Engineer: The target is a DUF1496 domain-containing protein from Cyanophyceae, and the binder is a nanobody.

Target sequence: MAHTRSLPELFLLIPLSLMLTSDAVRAKGFNHAQTFESSATTRLAQASSRDRGFVLPSKNIYCLVEAPEPEITYLRCEIVSGLNPMPPRPTQDPCELDWGGGLVLPQRGKAQPLCAGDTIRASYPTLNYGNTWKREGFTCQASTSGLTCTNTSGNKMFLSRKRWSVY

Starting design: QVQLVESGGGLVQAGGSLRLSCAASGFISDRSIMWWYRQAPGKEREWVAAIIRSLRLSWYADSVKGRFTISRDNAKNTVYLQMNSLKPEDTAVYYCNVRNYDDSGTESNYWGQGTQVTVSA

Predicted structure:
């Protein structure tokens, strides 16, 4: 991680630095063969990412572990019926996107209501009631009363049509 | 095609405070991760703080936790790093970074040119 010389990030970030990544040196985005190879790699990672998500049987709750970076891993859960009760929008740093469509739980720390302009809803495996799902340090248990997820620091979130909580 | 311009660096005595700003030009998606990194002389660049705009979640390196706060002003397309209780070991060039993702998940990565922070004993 710290050993990267930030090679991939540096060479992808600054226009001049992009030239030094092996994939970028293959004229990433400037050659269909290089772009296609990168797209195929992205598709394989995306297929693995679908295994990082689930949906409850009623299709009201969808969850996905997103890990765009090693330091940045979180469980994002969306609830189609919306959070009930709807949490108030924060007055400091207000959400300018859609509010209250779910919760996000970091690997450590408390969950917070979701502020998002997109959705994670997709075809994921079903997490049947009574079953437990574990991935990337998250443990989620599905029941007919709702979904409970716990992170590595012991913080929890609960989602159901009738109520939600974070602790 | 995002350009990042940092500002707010300078010389400050230990125990003091500075607020860094990173103004972004161009499109930044709601899934983007905005970072502050730093690089002290003779050391590798290290991450300091990160924020995902839409999730209102922030991450901090252990060395700055409780002293630094990352935040964002969406209207100004700007990310901030509030640095309190500064120590001489915080002396470094601080870099803003945006890892931007489009709707298809294609990643773009942008760096600013850096701003010097010097903390005198």

How does it sit?

Analyst: Every structure and outcome here is a computed prediction, with no binding measurements behind it. Numbering is sequential along each chain, with no antibody scheme.

In CDR1, I33 and W35 cover the target's loop around P68, E69, E71 and I72, helped by framework W47. In CDR2, I52, L55 and W59 gather around target Y74, while L57 lies against target V104, P106 and Q112. Binder R31, R56 and R99 form salt bridges with target D118, D93 and E69, respectively. Binder D30 sits near target D118, and binder E107 near target E69.

Engineer: How do you rate L to H, or rather R to H, at position 31, with W to L at position 35?

Analyst: Harmful, most likely, so the starting design remains the baseline. H31 still touches target D118 but loses the salt bridge. W35 spans target E69, E71 and I72, whereas the smaller leucine only grazes I72. Either loss could be responsible.

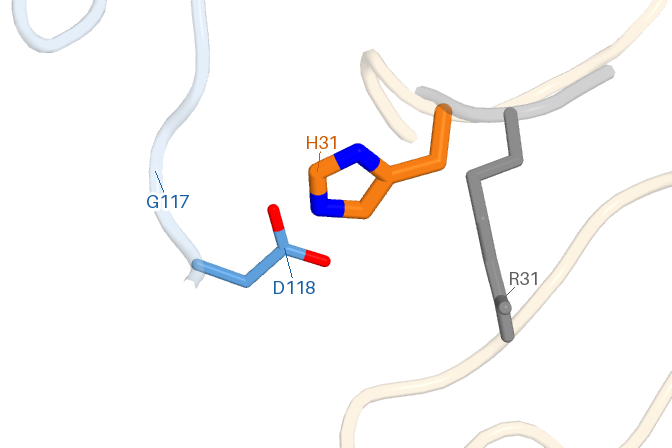
R to H at position 31, with the old side chain in gray, the new one in orange, and target G117 and D118 in blue. Throughout, dashed lines are the polar contacts of just the one model drawn; a bond that most other predictions lack is treated as absent in the text.

Engineer: Is L to I at position 55, with E to R at position 107, beneficial, detrimental or neutral?

Analyst: Beneficial, by prediction, and this candidate becomes the baseline. I55 keeps target Y74 and adds V104. In CDR3, R107 replaces an acid beside target E69 with a salt bridge, plausibly turning repulsion into attraction. The pose also shifts, bringing binder R72 against target D93, so neither mutation can take sole credit.

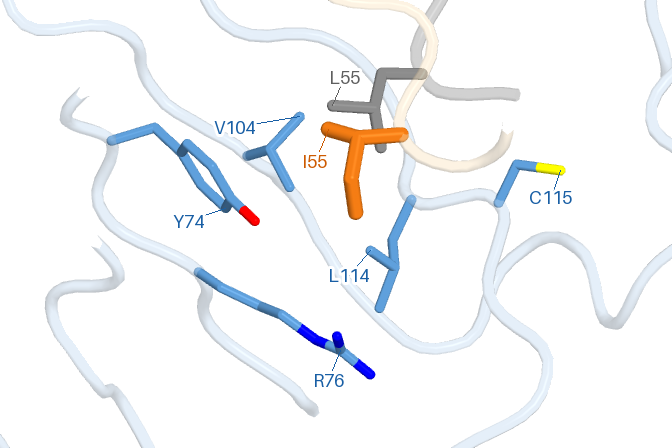
L to I at position 55, with target Y74, R76, V104, L114 and C115.

Engineer: With I to V at position 55 and R to W at position 56, would binding get stronger?

Analyst: No, it is predicted to weaken greatly, and the baseline stays. V55 retains target Y74 and V104. W56 lies along target D93, P94, C95 and C115, but loses arginine's salt bridge to D93 and its hydrogen bond to that residue's backbone. Binder R72 leaves D93 too. The likely lesson is that bulk cannot replace those polar bonds, though the valine may contribute.

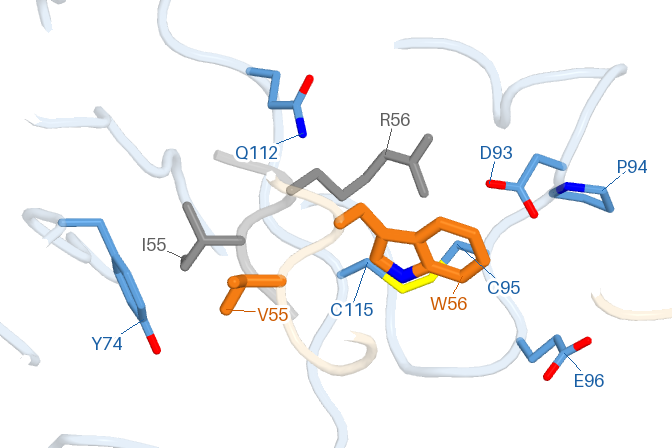
R to W at position 56 and I to V at position 55, with target Y74, D93, P94, C95 and C115.

Engineer: What is your rating of S to R at position 54 with L to V at position 57?

Analyst: Very harmful, most likely, so neither is kept. S54 only brushes target L97 and C115. Arginine there gains a salt bridge with target D118, but also approaches the positive target R76. The shorter V57 holds target V104 and P106 while losing Y74 and Q112. Repulsion, thinner packing or both may outweigh the new bridge.

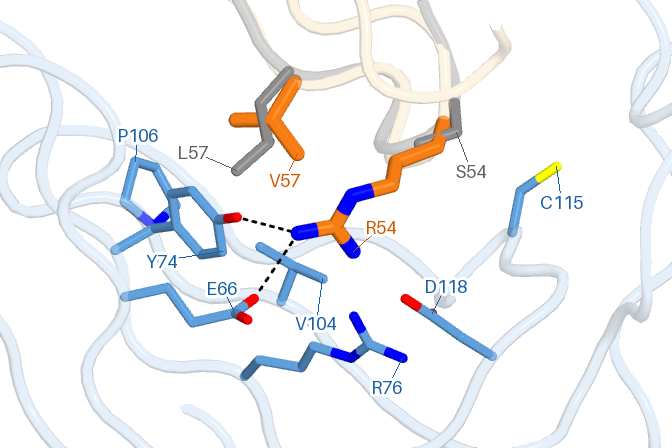
L to V at position 57 and S to R at position 54, with target Y74, R76, V104, P106 and D118.

Engineer: Which label fits R to K at both positions 31 and 53?

Analyst: Neutral, in the prediction, and the baseline is unchanged. Neither arginine has a steady target contact in this baseline. K31 gains a salt bridge with target D118, while K53 stays unengaged. The bridge brings no evident benefit, perhaps because water competes for exposed charges.

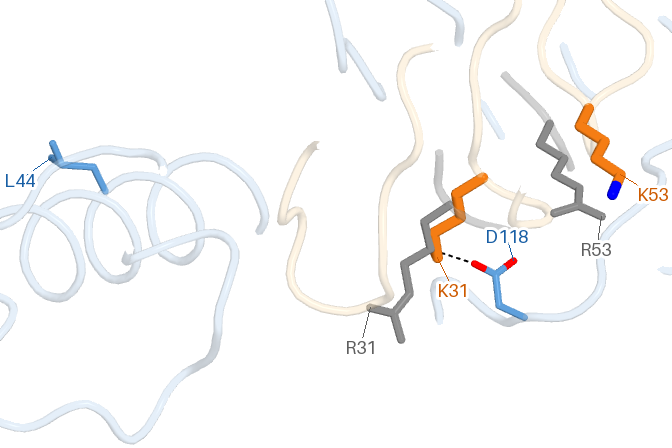
R to K at positions 31 and 53, with target L44 and D118.

Engineer: Would I to L at position 52 and T to L at position 106 strengthen binding?

Analyst: No, predicted binding stays about the same, and neither is carried forward. Both isomers at 52 rest against target Y74. Position 106 trades a faint touch on target T42 for one on R43, so the added hydrophobic surface seems to find little to cover.

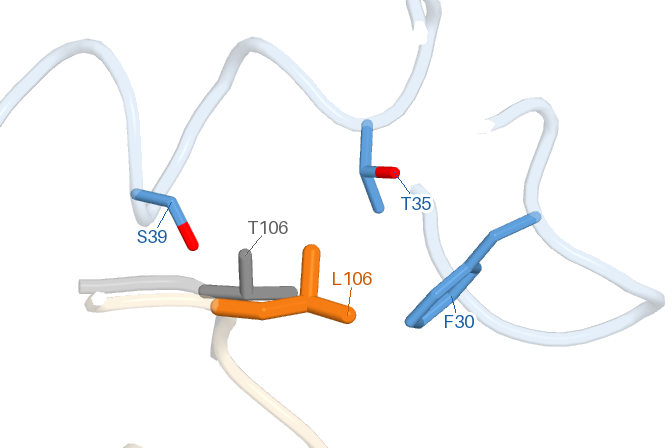
T to L at position 106, with the old binder laid onto the new pose and target F30, T35 and S39.

Engineer: Rate Y to V at position 101 together with T to D at position 106.

Analyst: Harmful, most likely, and the baseline holds. Y101 in CDR3 hydrogen-bonds to target E69, which valine's side chain cannot do. D106 loses the light contact with target T42. Neither new residue engages the target steadily, and the missing hydrogen bond is a plausible cause.

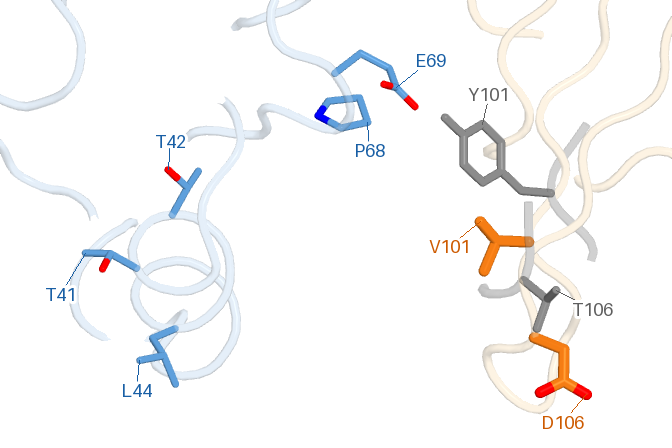
Y to V at position 101 and T to D at position 106, with target T42, L44, P68 and E69.

Engineer: Choose a label for I to L at position 33 with N to S at position 109.

Analyst: Detrimental, as modelled, so both are dropped. L33 keeps target P68 and I72 and adds E69. S109 skims target F36 and E37, where asparagine has no lasting contact. The pose moves, but these contacts do not explain the decline.

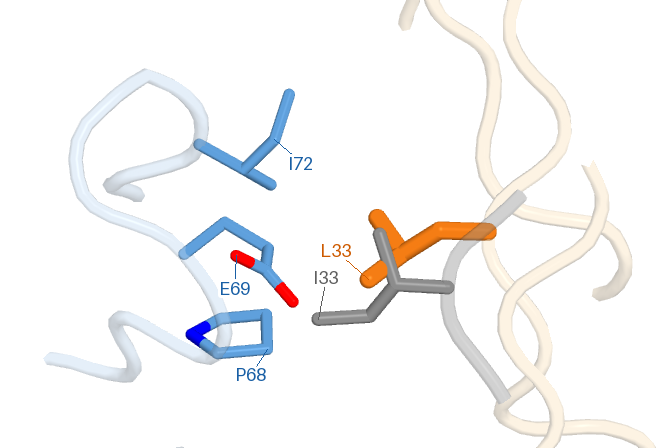
I to L at position 33, with target P68, E69 and I72.

Engineer: If the binder carries L to I at position 57 and Y to N at position 110, does it bind more tightly?

Analyst: No, binding is expected to weaken, and the baseline stands. I57 keeps target V104, P106 and Q112 but loses Y74, while position 110 has no steady contact either way. Valine at 57 also loses Y74, suggesting that side chains branched next to the backbone fit here less well than leucine.

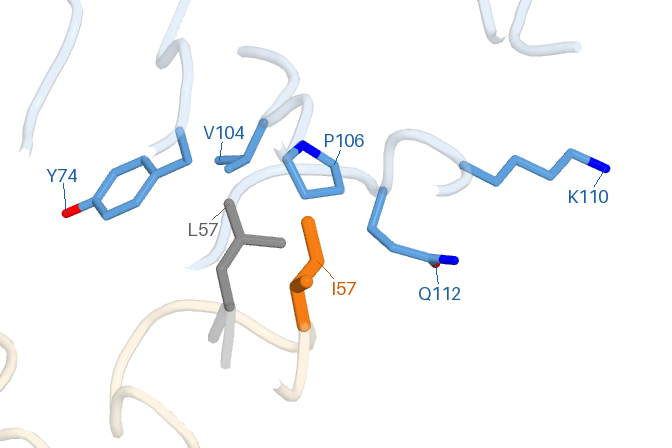
L to I at position 57, with target Y74, V104, P106 and Q112.

Engineer: How would you rate R to K at both positions 31 and 99?

Analyst: Beneficial, most likely, and this candidate is the new baseline. Position 31 goes from no steady contact to a salt bridge with target D118. K99 still lies against target E69 but gives up arginine's salt bridge. The same K31 bridge appears in an earlier neutral candidate, so position 99 or the shifted pose may matter, though the contacts do not show how.

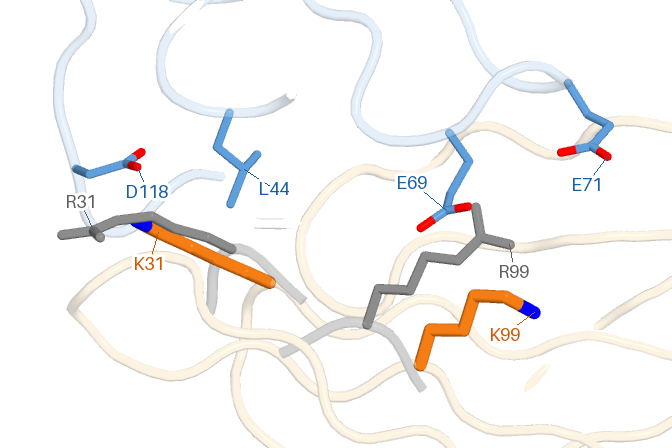
R to K at positions 31 and 99, with target L44, E69, E71 and D118.

Engineer: What label goes on D to T at position 30 with R to A at position 56?

Analyst: Detrimental, by prediction, so neither stays. T30 loses aspartate's contact with target L97. A56 touches target C115 and forms a backbone hydrogen bond with it, but gives up arginine's reach to target P90 and W99 and its bonds to D93. Binder K31 also loses its bridge. This again suggests that 56 needs a long, positive side chain.

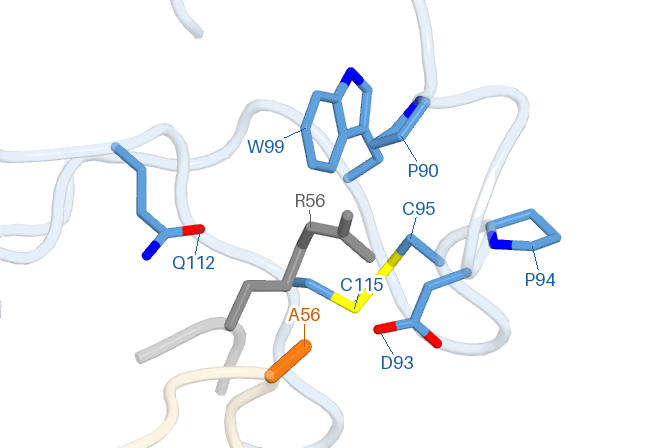
R to A at position 56, with target P90, D93, W99 and C115.

Engineer: Would binding get stronger with S to L at position 104 and R to Y at position 107?

Analyst: No, it is predicted to weaken instead, leaving the baseline in place. R107 contacts target E37 and pairs with E69, whereas tyrosine merely grazes target T35. Position 104 goes from no steady contact to a faint one with target S39. Binder K99 picks up a bridge to E69, apparently without making up the loss.

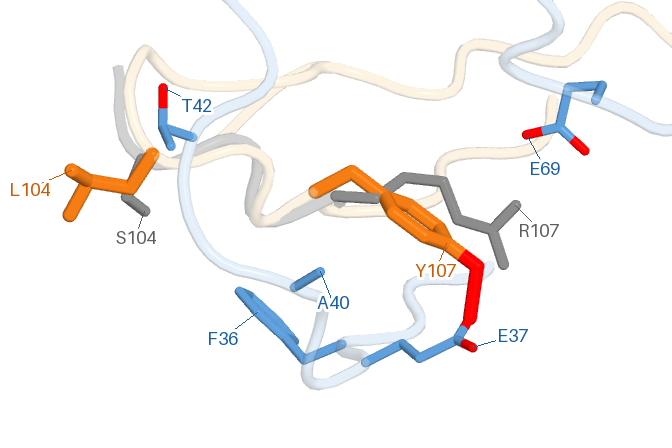
R to Y at position 107 and S to L at position 104, with target F36, E37 and E69.

Engineer: Give me a rating for I to V at position 33 with R to M at position 107.

Analyst: Harmful, most likely, and both are set aside. The smaller V33 retains target I72 but loses P68. Methionine is long but uncharged, and keeps neither of arginine's partners, target E37 and E69. That fits a need for positive charge at 107, although the loss at 33 could also matter.

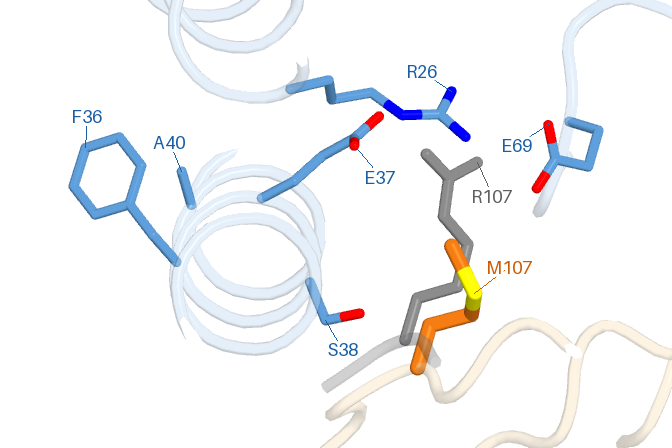
R to M at position 107, with target F36, E37, S38 and E69.

Engineer: Is K to R at position 31, with I to T at position 52, beneficial, detrimental or neutral?

Analyst: Beneficial, in the prediction, and both join the baseline. R31 keeps the bridge to target D118 and adds contact with L44. T52 gives up isoleucine's contact with target Y74, and in the shifted pose binder Y101 meets target P68. The new packing may help, but the mutations' effects cannot be separated.

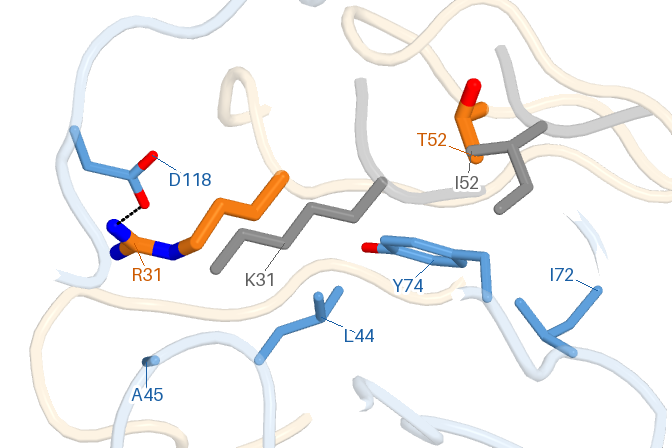
K to R at position 31 and I to T at position 52, with target L44, I72, Y74 and D118.

Engineer: Do I to N at position 55 and Y to N at position 101 make binding stronger?

Analyst: No, modelled binding weakens sharply, so the baseline is retained. N55 hydrogen-bonds to target Y74 in place of isoleucine's packing against Y74 and V104. N101 loses tyrosine's contacts with target L44 and P68 and its hydrogen bond to E69. Small polar side chains seem to be poor cover for these nonpolar surfaces.

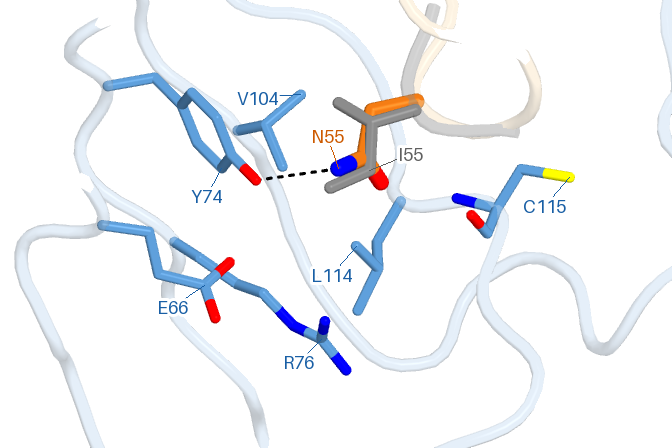
I to N at position 55, with target E66, Y74, R76 and V104.

Engineer: How do you rate R to K at position 31 with S to T at position 108?

Analyst: Neutral, most likely, and neither is adopted. K31 keeps the bridge to target D118 but loses L44, and neither residue at 108 holds a target contact. Arginine and lysine therefore look largely interchangeable at 31.

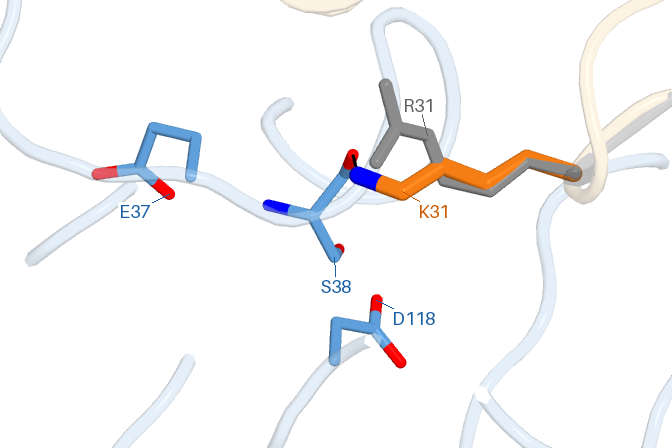
R to K at position 31, with the old binder laid onto the new pose and target E37, S38 and D118.

Engineer: Which design comes out best overall?

Analyst: The current baseline, which has a confidently predicted interface and is expected to bind far better than the start. It carries I to T at position 52, L to I at position 55, R to K at position 99 and E to R at position 107. Position 31 is back to its original arginine.

Final design: QVQLVESGGGLVQAGGSLRLSCAASGFISDRSIMWWYRQAPGKEREWVAAITRSIRLSWYADSVKGRFTISRDNAKNTVYLQMNSLKPEDTAVYYCNVKNYDDSGTRSNYWGQGTQVTVSA

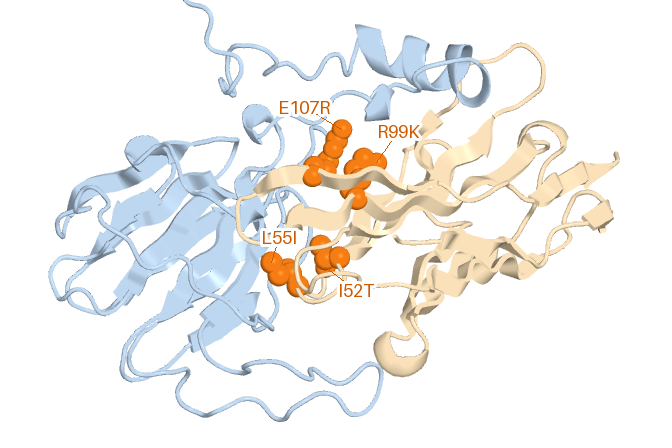
The whole final complex, with the target in pale blue, the binder in pale orange and side chains that differ from the start as orange spheres.

Engineer: What does this target want from a binder?

Analyst: Because the mutations come in pairs, each position's preference is an inference. The predictions favor positive side chains facing the target's acids: arginine at 56 for D93, arginine at 107 for E69, and arginine or lysine at 31 for D118.

They also favor hydrophobic cover, with binder I55, L57 and W59 around target Y74, and binder I33, W35 and W47 on the target loop from P68 to I72. On that loop, binder Y101 combines packing with a hydrogen bond, and binder K99 rests against E69. Position 52 is tolerant.

They argue against an acid or an uncharged residue at 107, removing the charge at 56, asparagine at 55, valine or isoleucine at 57, replacing isoleucine at 33, and shrinking the aromatics at 35 and 101. Even positive charge needs care, since arginine at 54 lands near the target's own R76.